Designing a nanobody against hypoxic response protein 1

A surface that mixes oily side chains with charged ones poses two problems at once: a binder has to cover the nonpolar groups, and it has to offer partners to any charges it takes out of water. The largely helical site considered here, on hypoxic response protein 1 from Nitrosocosmicus, is such a surface. The binder is a nanobody of 117 residues. All structures and changes in binding are computed from modelled interfaces, and none is measured.

Target sequence: MGLESIGISEIIKKDVKVIDQEQNIFAASKVMIDNSIGSVVIIDNNDSKNPVGIITERDVVRIVSTFSLSDLEVPIRELMSNPLITLSQNASVLDAMKLMYERKIRRVIVLEGNTLSGIVTEHDLFKLLMSNRELITTVIAPDSPIPQKELYEDFSHFWFSNSFYK

Starting nanobody: QVQLVESGGGLVQPGGSLRLSCAASRSVALFLYMGWYRQAPGKERESVASHSRGGNPEYADSVKGRFTISRDNAKNTVYLQMNSLKPEDTAVYYCTTERFRDDQESWGQGTQVTVSS

In silico complex, binder last:
């Protein structure tokens, strides 16, 4: 069974923590710490709670190194990553892997229509591969739909990045 | 994306002063770069004043000592204070910014400054 045949429903995390776009980065940081998570999805409470952006722990570090504390009393919509990079809940594992590589991201938001359905992470994809010997063989085969350069780069990032386990 | 609206232009006598304002639709506290450019009829647009975050303000030689760029985070506005105005300062003045997370500069529509006796 190829990567194209396995849906992301196998690895989606449905309990996604959110915060409203009018709150600030300090509130978002607290959500991350309180829930032991590395990212928070930003929603628009005034537009059917549609997801509009994301912020990660790495983003927080970058932002606080760039701006003074007084500069950061702004709504998080000013600081978040947007537009969201998303997949349909019907997407395959291969679709998720390609998107993460092409966009250089470690997690993808999953929508059902415009409704937040969940999140898929690079860590979860790696765990699926490591727990499934035949999938590993498919990924590394000469006729693999995953370019070998991309596989090597993701593997290198795994070994050199402490944020992989978040 | 950020929208910029310049104001404060007008007709002024040589030696006079004007303060240009650039109202922004997004927080100016998060600008990485802010600048003022001008374009006189028949001439290319030229940088007048600029300020990159972490650096010092920079000015064109022709306006150095007379013009000052600044910002007011509470009013969400960037300013250009223009003193000791000369006829050669006559131009349309444009505000521009580069903001955190944006890939491209944003530009306003411009405000006319005319220095004439």
């Amino acid at each position: 069974m190829g990567l194209e045949s396995i849906g992301i429903s196998e690895i989606i995390k449905k309990d996604v923590k959110v915060i409203d776009q009018e709150q600030n980065i300090f509130a978002a940081s607290k959500v991350m710490i309180d829930n032991s998570i590395g990212s928070v999805v930003i929603i628009d409470n005034n537009d059917s709670k549609n997801p509009v952006g994301i912020i990660t722990e790495r983003d927080v570090v970058r932002i606080v190194s760039t701006f003074s504390l007084s500069d950061l009393e702004v709504p998080i919509r000013e600081l978040m990553s947007n537009p969201l990079i998303t997949l349909s809940q019907n997407a395959s594992v291969l679709d998720a892997m390609k998107l993460m590589y092409e966009r250089k991201i470690r997690r993808v938001i999953v929508l059902e229509g415009n409704t937040l359905s969940g999140i898929v992470t690079e860590h979860d994809l790696f765990k699926l591969l490591m727990s499934n010997r035949e999938l590993i063989t498919t990924v590394i085969a000469p006729d693999s739909p995953i370019p070998q350069k991309e596989l090597y780069e993701d593997f290198s990032h795994f070994w050199f990045s402490n944020s992989f386990y978040k | 994306q950020v929208q910029l609206v310049e104001s404060g232009g007008g007709l002024v006598q040589p030696g006079g002063s004007l303060r240009l304002s650039c109202a922004a639709s997004r927080s100016v506290a998060l600008f990485l770069y802010m600048g003022w450019y001008r374009q006189a009829p028949g001439k290319e647009r030229e940088s007048v004043a600029s300020h990159s975050r972490g650096g010092n303000p920079e000015y064109a030689d022709s306006v150095k000592g007379r013009f000052t760029i600044s910002r007011d985070n509470a009013k969400n506005t960037v300013y250009l204070q223009m003193n000791s105005l000369k006829p050669e300062d006559t131009a349309v003045y444009y505000c521009t910014t580069e903001r955190f997370r944006d890939d491209q500069e944003s530009w306003g529509q411009g405000t006319q400054v005319t220095v004439s006796s």

Residues are numbered sequentially along each chain, without an antibody numbering scheme. Each variant is made from and compared with the parent, meaning the best design so far. The first parent is the starting nanobody, which has no reliable placement on the target.

With S27Y, A29T and R101T in place, predicted binding stays about level. In the binder's CDR1 loop, Tyr27 lies against target Val74, Pro75 and Glu78, and Thr29 hydrogen bonds to target Asp71. In CDR3, Thr101 touches target Leu79. These contacts bring no clear advantage, and the parent stays.

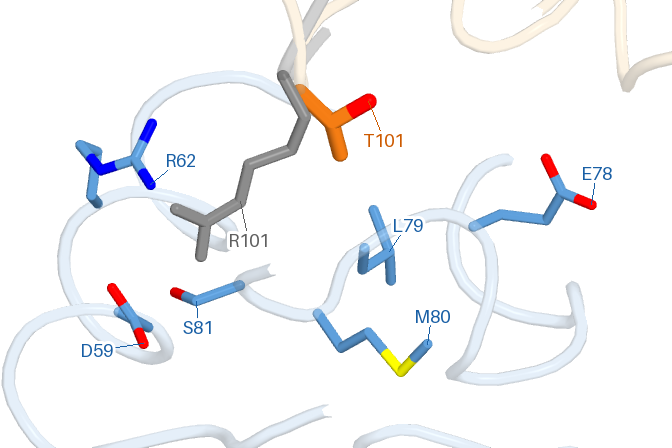
R101T beside target Asp59, Leu79 and Met80, with the old side chain gray, the new one orange and target residues blue. Each close-up shows one of several predicted models, with close polar atoms joined by dashes; the description keeps to bonds found in a majority of the models.

When S27G, L30P and R101Y are included, the binder is expected to underperform the parent. Glycine loosens a backbone and proline constrains it, so CDR1 may change shape, but neither design is placed firmly enough for contacts to explain the decline. The mutations are dropped.

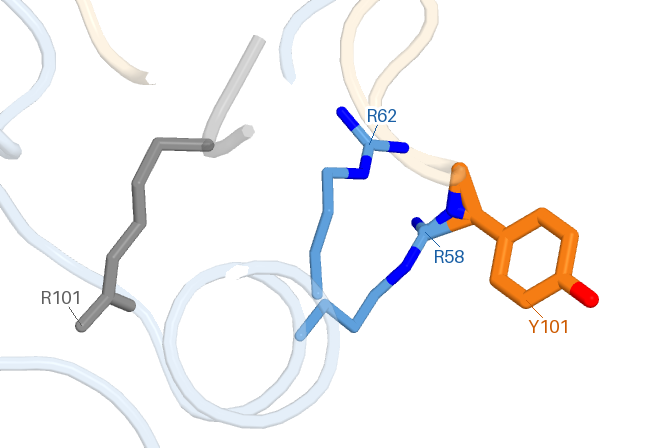
R101Y near target Arg58 and Arg62, with the old binder laid onto the new pose.

The combination of S27Q, L30F and F100R is predicted to be detrimental to binding. It adds an aromatic ring to CDR1 and trades one in CDR3 for a positive charge. The binding mode remains uncertain, so no single mutation can be blamed, and none is kept.

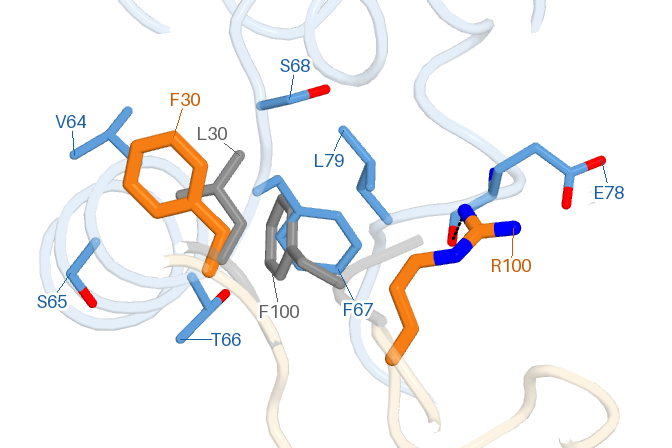
L30F and F100R near target Thr66, Phe67 and Leu79, with the old binder laid onto the new pose.

Under L30V and E98R, modelled binding is better. The nanobody now takes a defined position, with Val30 of CDR1 nestled against target Phe67, Val74 and Leu79. A short, branched side chain plausibly suits this hydrophobic cluster. Arg98 in CDR3 makes no lasting contact with the target, though its charge reversal could act indirectly, and the two effects cannot be separated. Both mutations pass into the new parent.

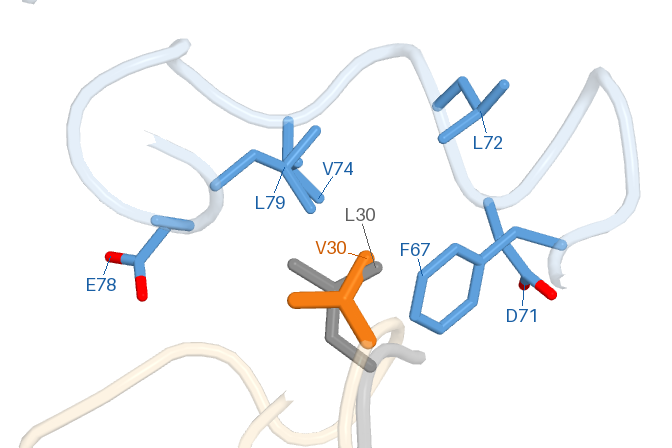
L30V among target Phe67, Val74 and Leu79.

After V30F, F31M and R101S, computed binding is far worse than the parent's, and the defined pose is lost. In the parent, binder Val30 sits in the hydrophobic cluster and Phe31 only grazes target Phe67. Binder Arg101 forms a salt bridge with target Asp59 and hydrogen bonds to the backbone of target Leu79 and Met80. Crowding at position 30 or the loss of those polar links could be responsible. The parent is unchanged.

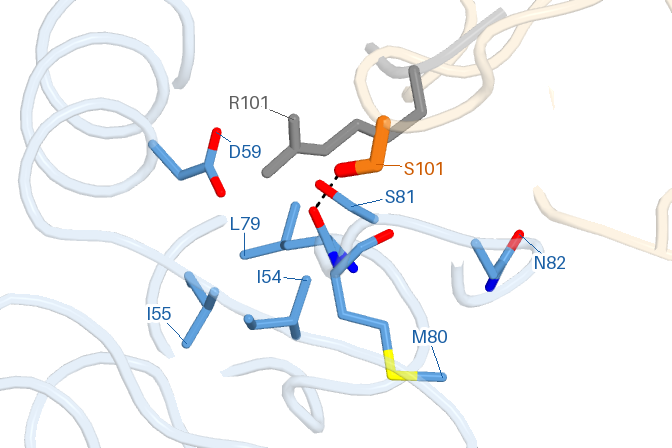
R101S near target Asp59, Leu79, Met80 and Ser81.

With S27K in place, predicted binding rises. Binder Ser27 touches only target Glu78, with which it shares a backbone hydrogen bond. Lys27 keeps that bond and extends over target Val74 and Pro75, while framework Asn73 of the binder gains a hydrogen bond to target Asp71. No salt bridge appears for the lysine, so the benefit may come from its long hydrocarbon stem or a small shift in seating. This variant becomes the parent.

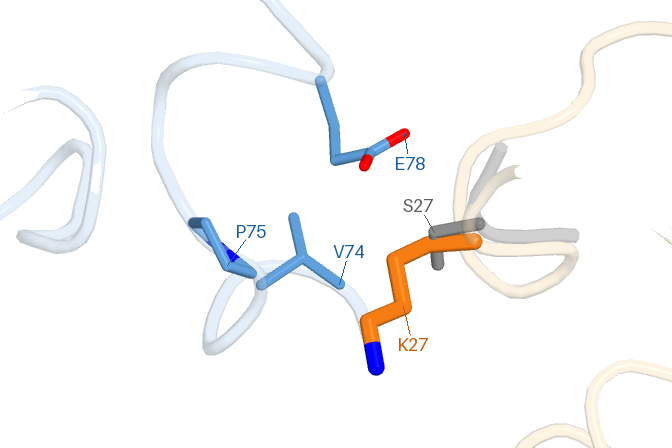
S27K alongside target Val74, Pro75 and Glu78.

When F100W is included, the binder is expected to track the parent closely. Phe100 in CDR3 rests on target Ile63 and Phe67. The larger tryptophan also reaches target Arg62, Thr66 and Leu79, and hydrogen bonds to the Leu79 backbone. Meanwhile binder Leu32 loses its packing against target Phe67, which may offset the wider coverage. The parent keeps phenylalanine.

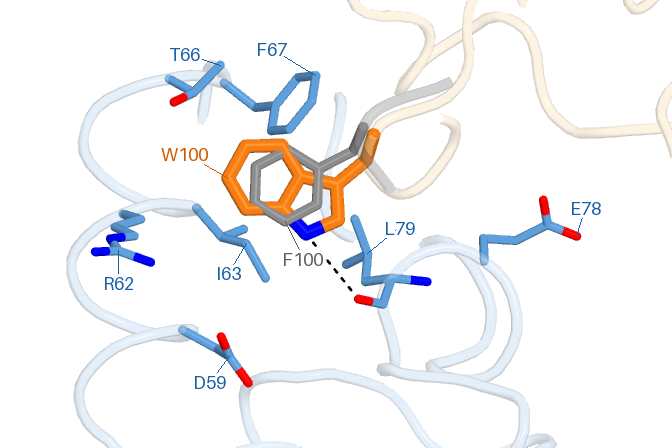
F100W among target Arg62, Ile63, Thr66, Phe67 and Leu79.

R99M is predicted to be neutral for binding. Arg99 in CDR3 only brushes target Arg77 and Glu78, and methionine finds no stable contact. Elsewhere, binder Arg26 gains a hydrogen bond to the backbone of target Glu78, while binder Arg101 comes away from target Met80. These small changes appear to balance, and the mutation is not retained.

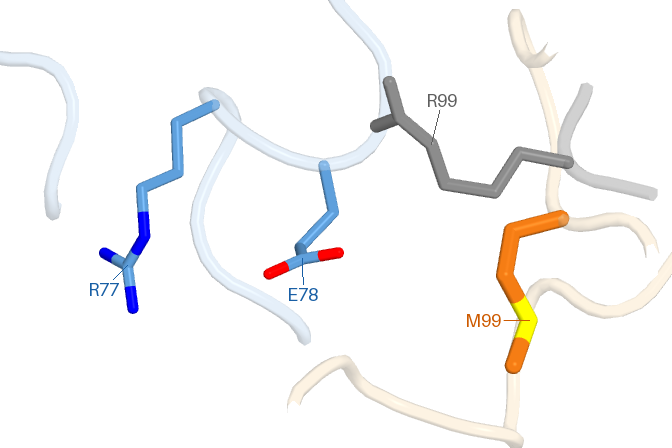
R99M near target Arg77 and Glu78.

Under A29L, modelled binding is far worse. The methyl group of Ala29 in CDR1 sits directly against target Asp71, and with leucine there the nanobody no longer settles into a dependable position. The likely reason is that a bulky nonpolar group has too little room and makes a poor neighbour for a carboxylate. Alanine stays.

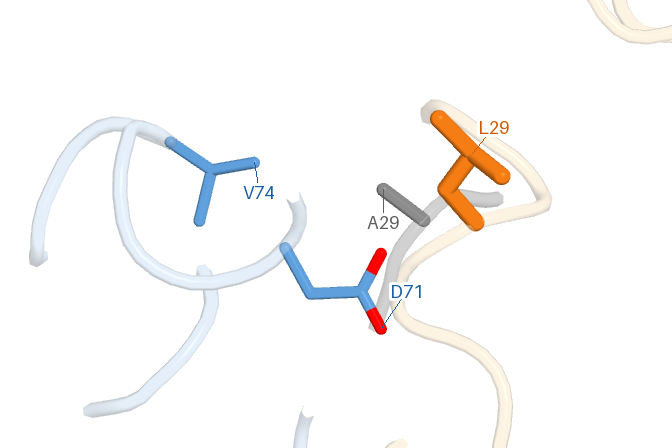
A29L beside target Asp71 and Val74.

After S52R, computed binding is on par with the parent's. Neither serine nor arginine at this CDR2 position holds a contact with the target, which fits the lack of effect. Binder Lys27 slips off target Pro75 at no evident cost. The parent remains as it is.

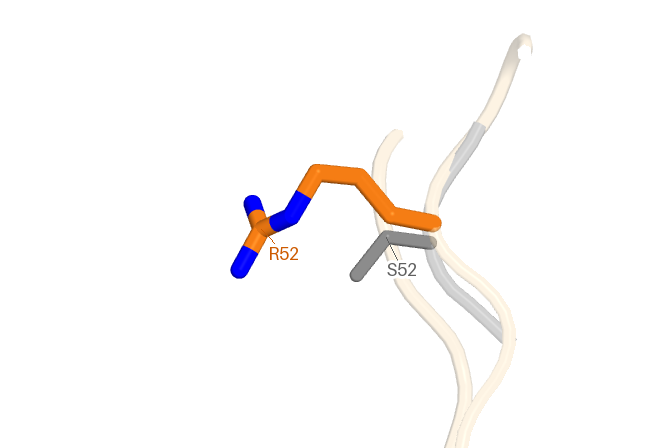
S52R, with no target residue close enough to be drawn.

With K27N and F100A in place, predicted binding falls sharply, and the pose becomes uncertain. Asparagine is shorter than the lysine that lies along target Val74, Pro75 and Glu78, and alanine lacks the ring that covers target Ile63 and Phe67. Removing nonpolar surface from two loops probably explains the fall, though the share of each is unknown. Both mutations are discarded.

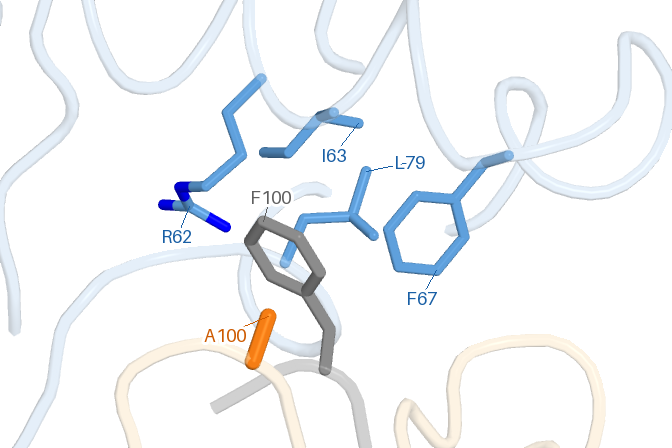
F100A facing target Arg62, Ile63, Phe67 and Leu79.

When K27S, R101G and E105L are included, the binder is expected to do far worse than the parent, and it has no reliable placement. It gives up the reach of Lys27 and the Arg101 side chain, which pairs with target Asp59 and hydrogen bonds to target Leu79 and Ser81. Glu105 in CDR3 has no regular target partner, but replacing it could disturb the loop. The cause is not isolated, and the parent stands.

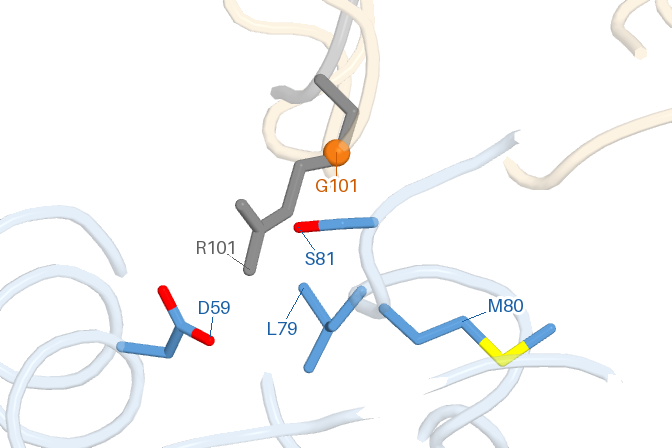
R101G near target Asp59, Leu79, Met80 and Ser81.

Together, R26L, V30I and F100Y are predicted to be highly detrimental, leaving no well-defined complex. In CDR1, Arg26 lies near the like charge of target Arg77 but forms a salt bridge with target Glu78, which leucine cannot do. Isoleucine adds bulk at the hydrophobic cluster, and tyrosine adds a hydroxyl to the ring resting on target Ile63 and Phe67. Any of these could hurt, and none is carried forward.

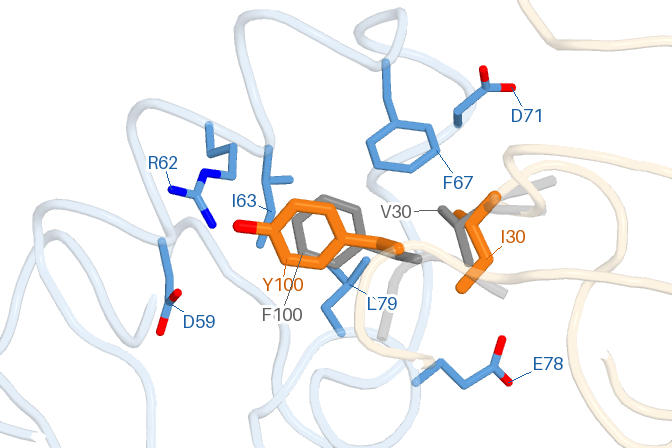
V30I and F100Y near target Ile63, Phe67, Glu78 and Leu79.

Under S52R, R99F and F100W, modelled binding is better. Binder Trp100 again spreads across target Arg62, Ile63, Thr66, Phe67 and Leu79 and bonds to the Leu79 backbone, while Arg52 and Phe99 have no consistent target contact. Binder Arg26 gains a hydrogen bond to the backbone of target Glu78, although binder Leu32 and Arg101 lose some contacts. Since S52R and F100W are each neutral alone, the gain seems to need R99F or the combination, and the contacts do not settle which. All three enter the parent.

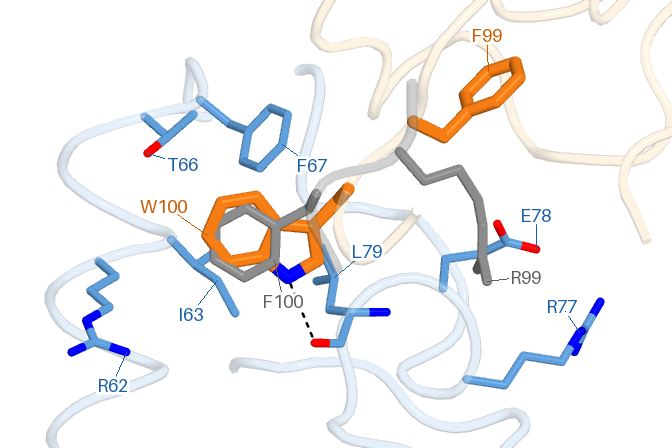
F100W and R99F with target Arg62, Ile63, Phe67, Arg77 and Leu79.

After K27S, R101G and D102E, computed binding is better than the parent's. Binder Ser27 keeps the backbone hydrogen bond with target Glu78 but no longer reaches Val74. Gly101 gives up the links to target Asp59 and Ser81, and CDR3 position 102 has no steady partner before or after. The contacts do not explain the gain, though glycine may let the loop relax around Trp100. K27S and R101G also appear in the much poorer variant carrying E105L, so the outcome seems to depend on the parent or on the third mutation. This variant becomes the parent.

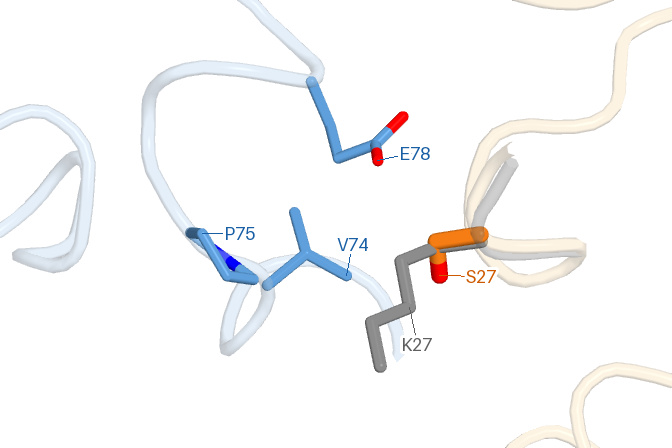
K27S alongside target Val74, Pro75 and Glu78.

With S27H and R53S in place, predicted binding falls. Arg53 in CDR2 lies against target Thr66 and Phe67 and forms a salt bridge with Asp71, whereas serine offers only a hydrogen bond to the Thr66 backbone. Binder His27 reaches target Val74 but lacks the backbone bond with Glu78, and binder Val30 also loses touch with that glutamate. The missing salt bridge is a plausible cause, although the histidine may contribute. Neither mutation is kept.

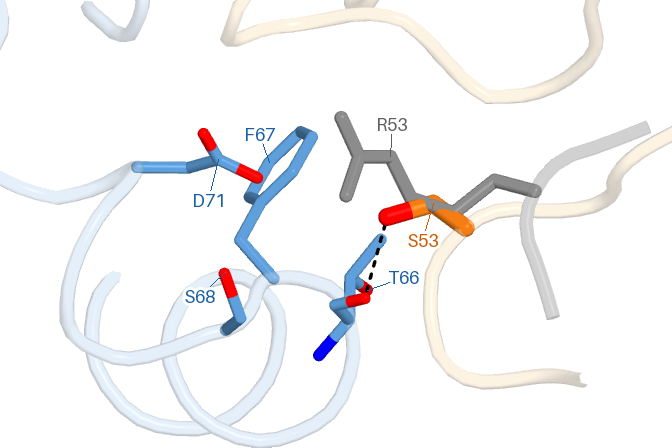
R53S near target Thr66, Phe67, Ser68 and Asp71.

When R26S is included, the binder is expected to fall far behind the parent. Binder Arg26 holds target Glu78 through both a salt bridge and a hydrogen bond to its backbone, and with serine the nanobody cannot be placed with confidence. Because this mutation comes alone, it supports the inference that a long, positive side chain here anchors CDR1. Arginine stays.

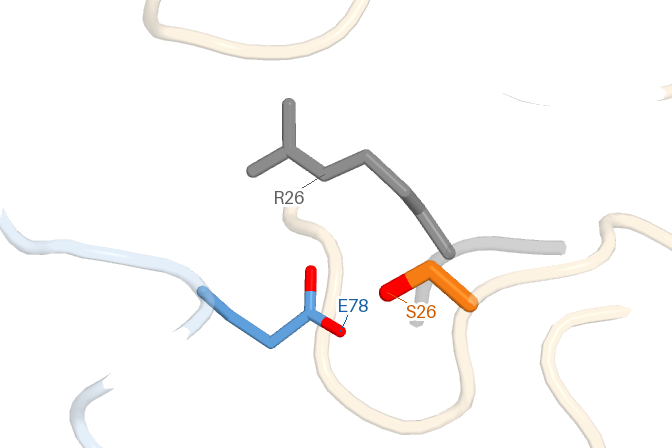
R26S beside target Glu78, with the variant laid onto the earlier design's pose.

L32S is predicted to be detrimental to binding. Leu32 in CDR1 makes only glancing contact with target Thr66 and Phe67, and serine makes none that persists. So small a loss hardly explains the result, and leucine may also support the shape of the loop. The mutation is dropped.

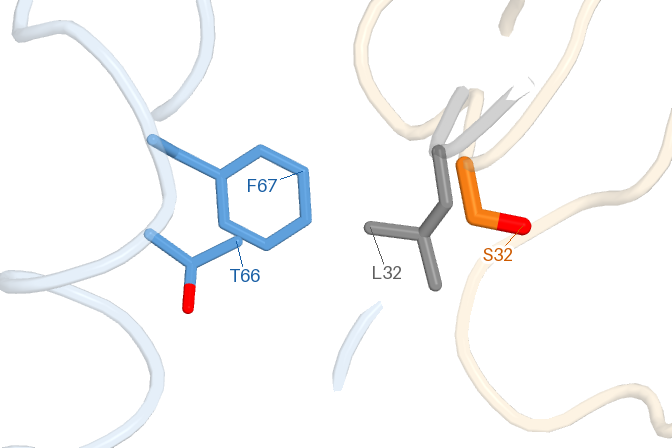
L32S near target Thr66 and Phe67.

The best design overall is the variant that introduces K27S, R101G and D102E. Relative to the start it carries L30V, S52R, E98R, R99F, F100W, R101G and D102E, with position 27 back at serine. It is predicted to bind far better than the starting nanobody, and its modelled interface is moderately confident.

Final sequence: QVQLVESGGGLVQPGGSLRLSCAASRSVAVFLYMGWYRQAPGKERESVASHRRGGNPEYADSVKGRFTISRDNAKNTVYLQMNSLKPEDTAVYYCTTRFWGEDQESWGQGTQVTVSS

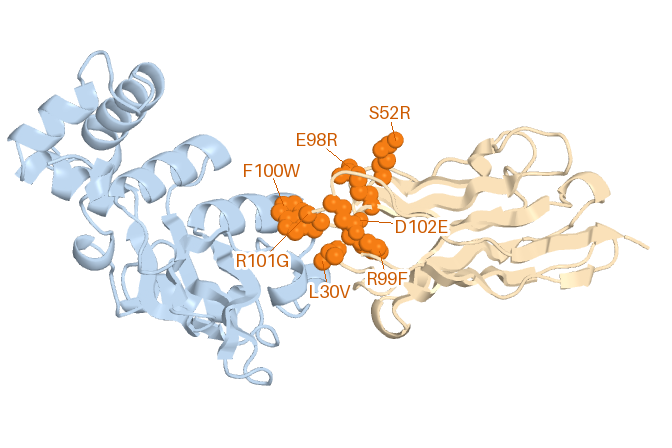
The whole final complex, with the target pale blue, the binder pale orange and the side chains that differ from the start as orange spheres.

The predictions favor a binder that covers the nonpolar patch around target Phe67 and supplies partners for the flanking acids, Asp71 and Glu78. The patch is covered by a compact valine at binder position 30 and a large aromatic at 100, where tryptophan also bonds to the target backbone but brings no gain alone. Target Glu78 is held by binder Arg26 and a backbone hydrogen bond with position 27, where serine or lysine can serve, depending on the rest of the design. Target Asp71 is met by binder Arg53, a second salt bridge from framework Arg71 and a hydrogen bond from framework Asn73, with the small Ala29 packed alongside.

The clearest changes to avoid, each predicted to weaken binding on its own, are a bulky leucine at binder position 29 and serine in place of Arg26 or Leu32. Variants that enlarge Val30, remove the ring at 100 or shorten Arg53 also fare worse, though always alongside other mutations. The salt bridge from binder position 101 to target Asp59 appears dispensable in the final setting, so the predictions put the hydrophobic patch and its two flanking acids first.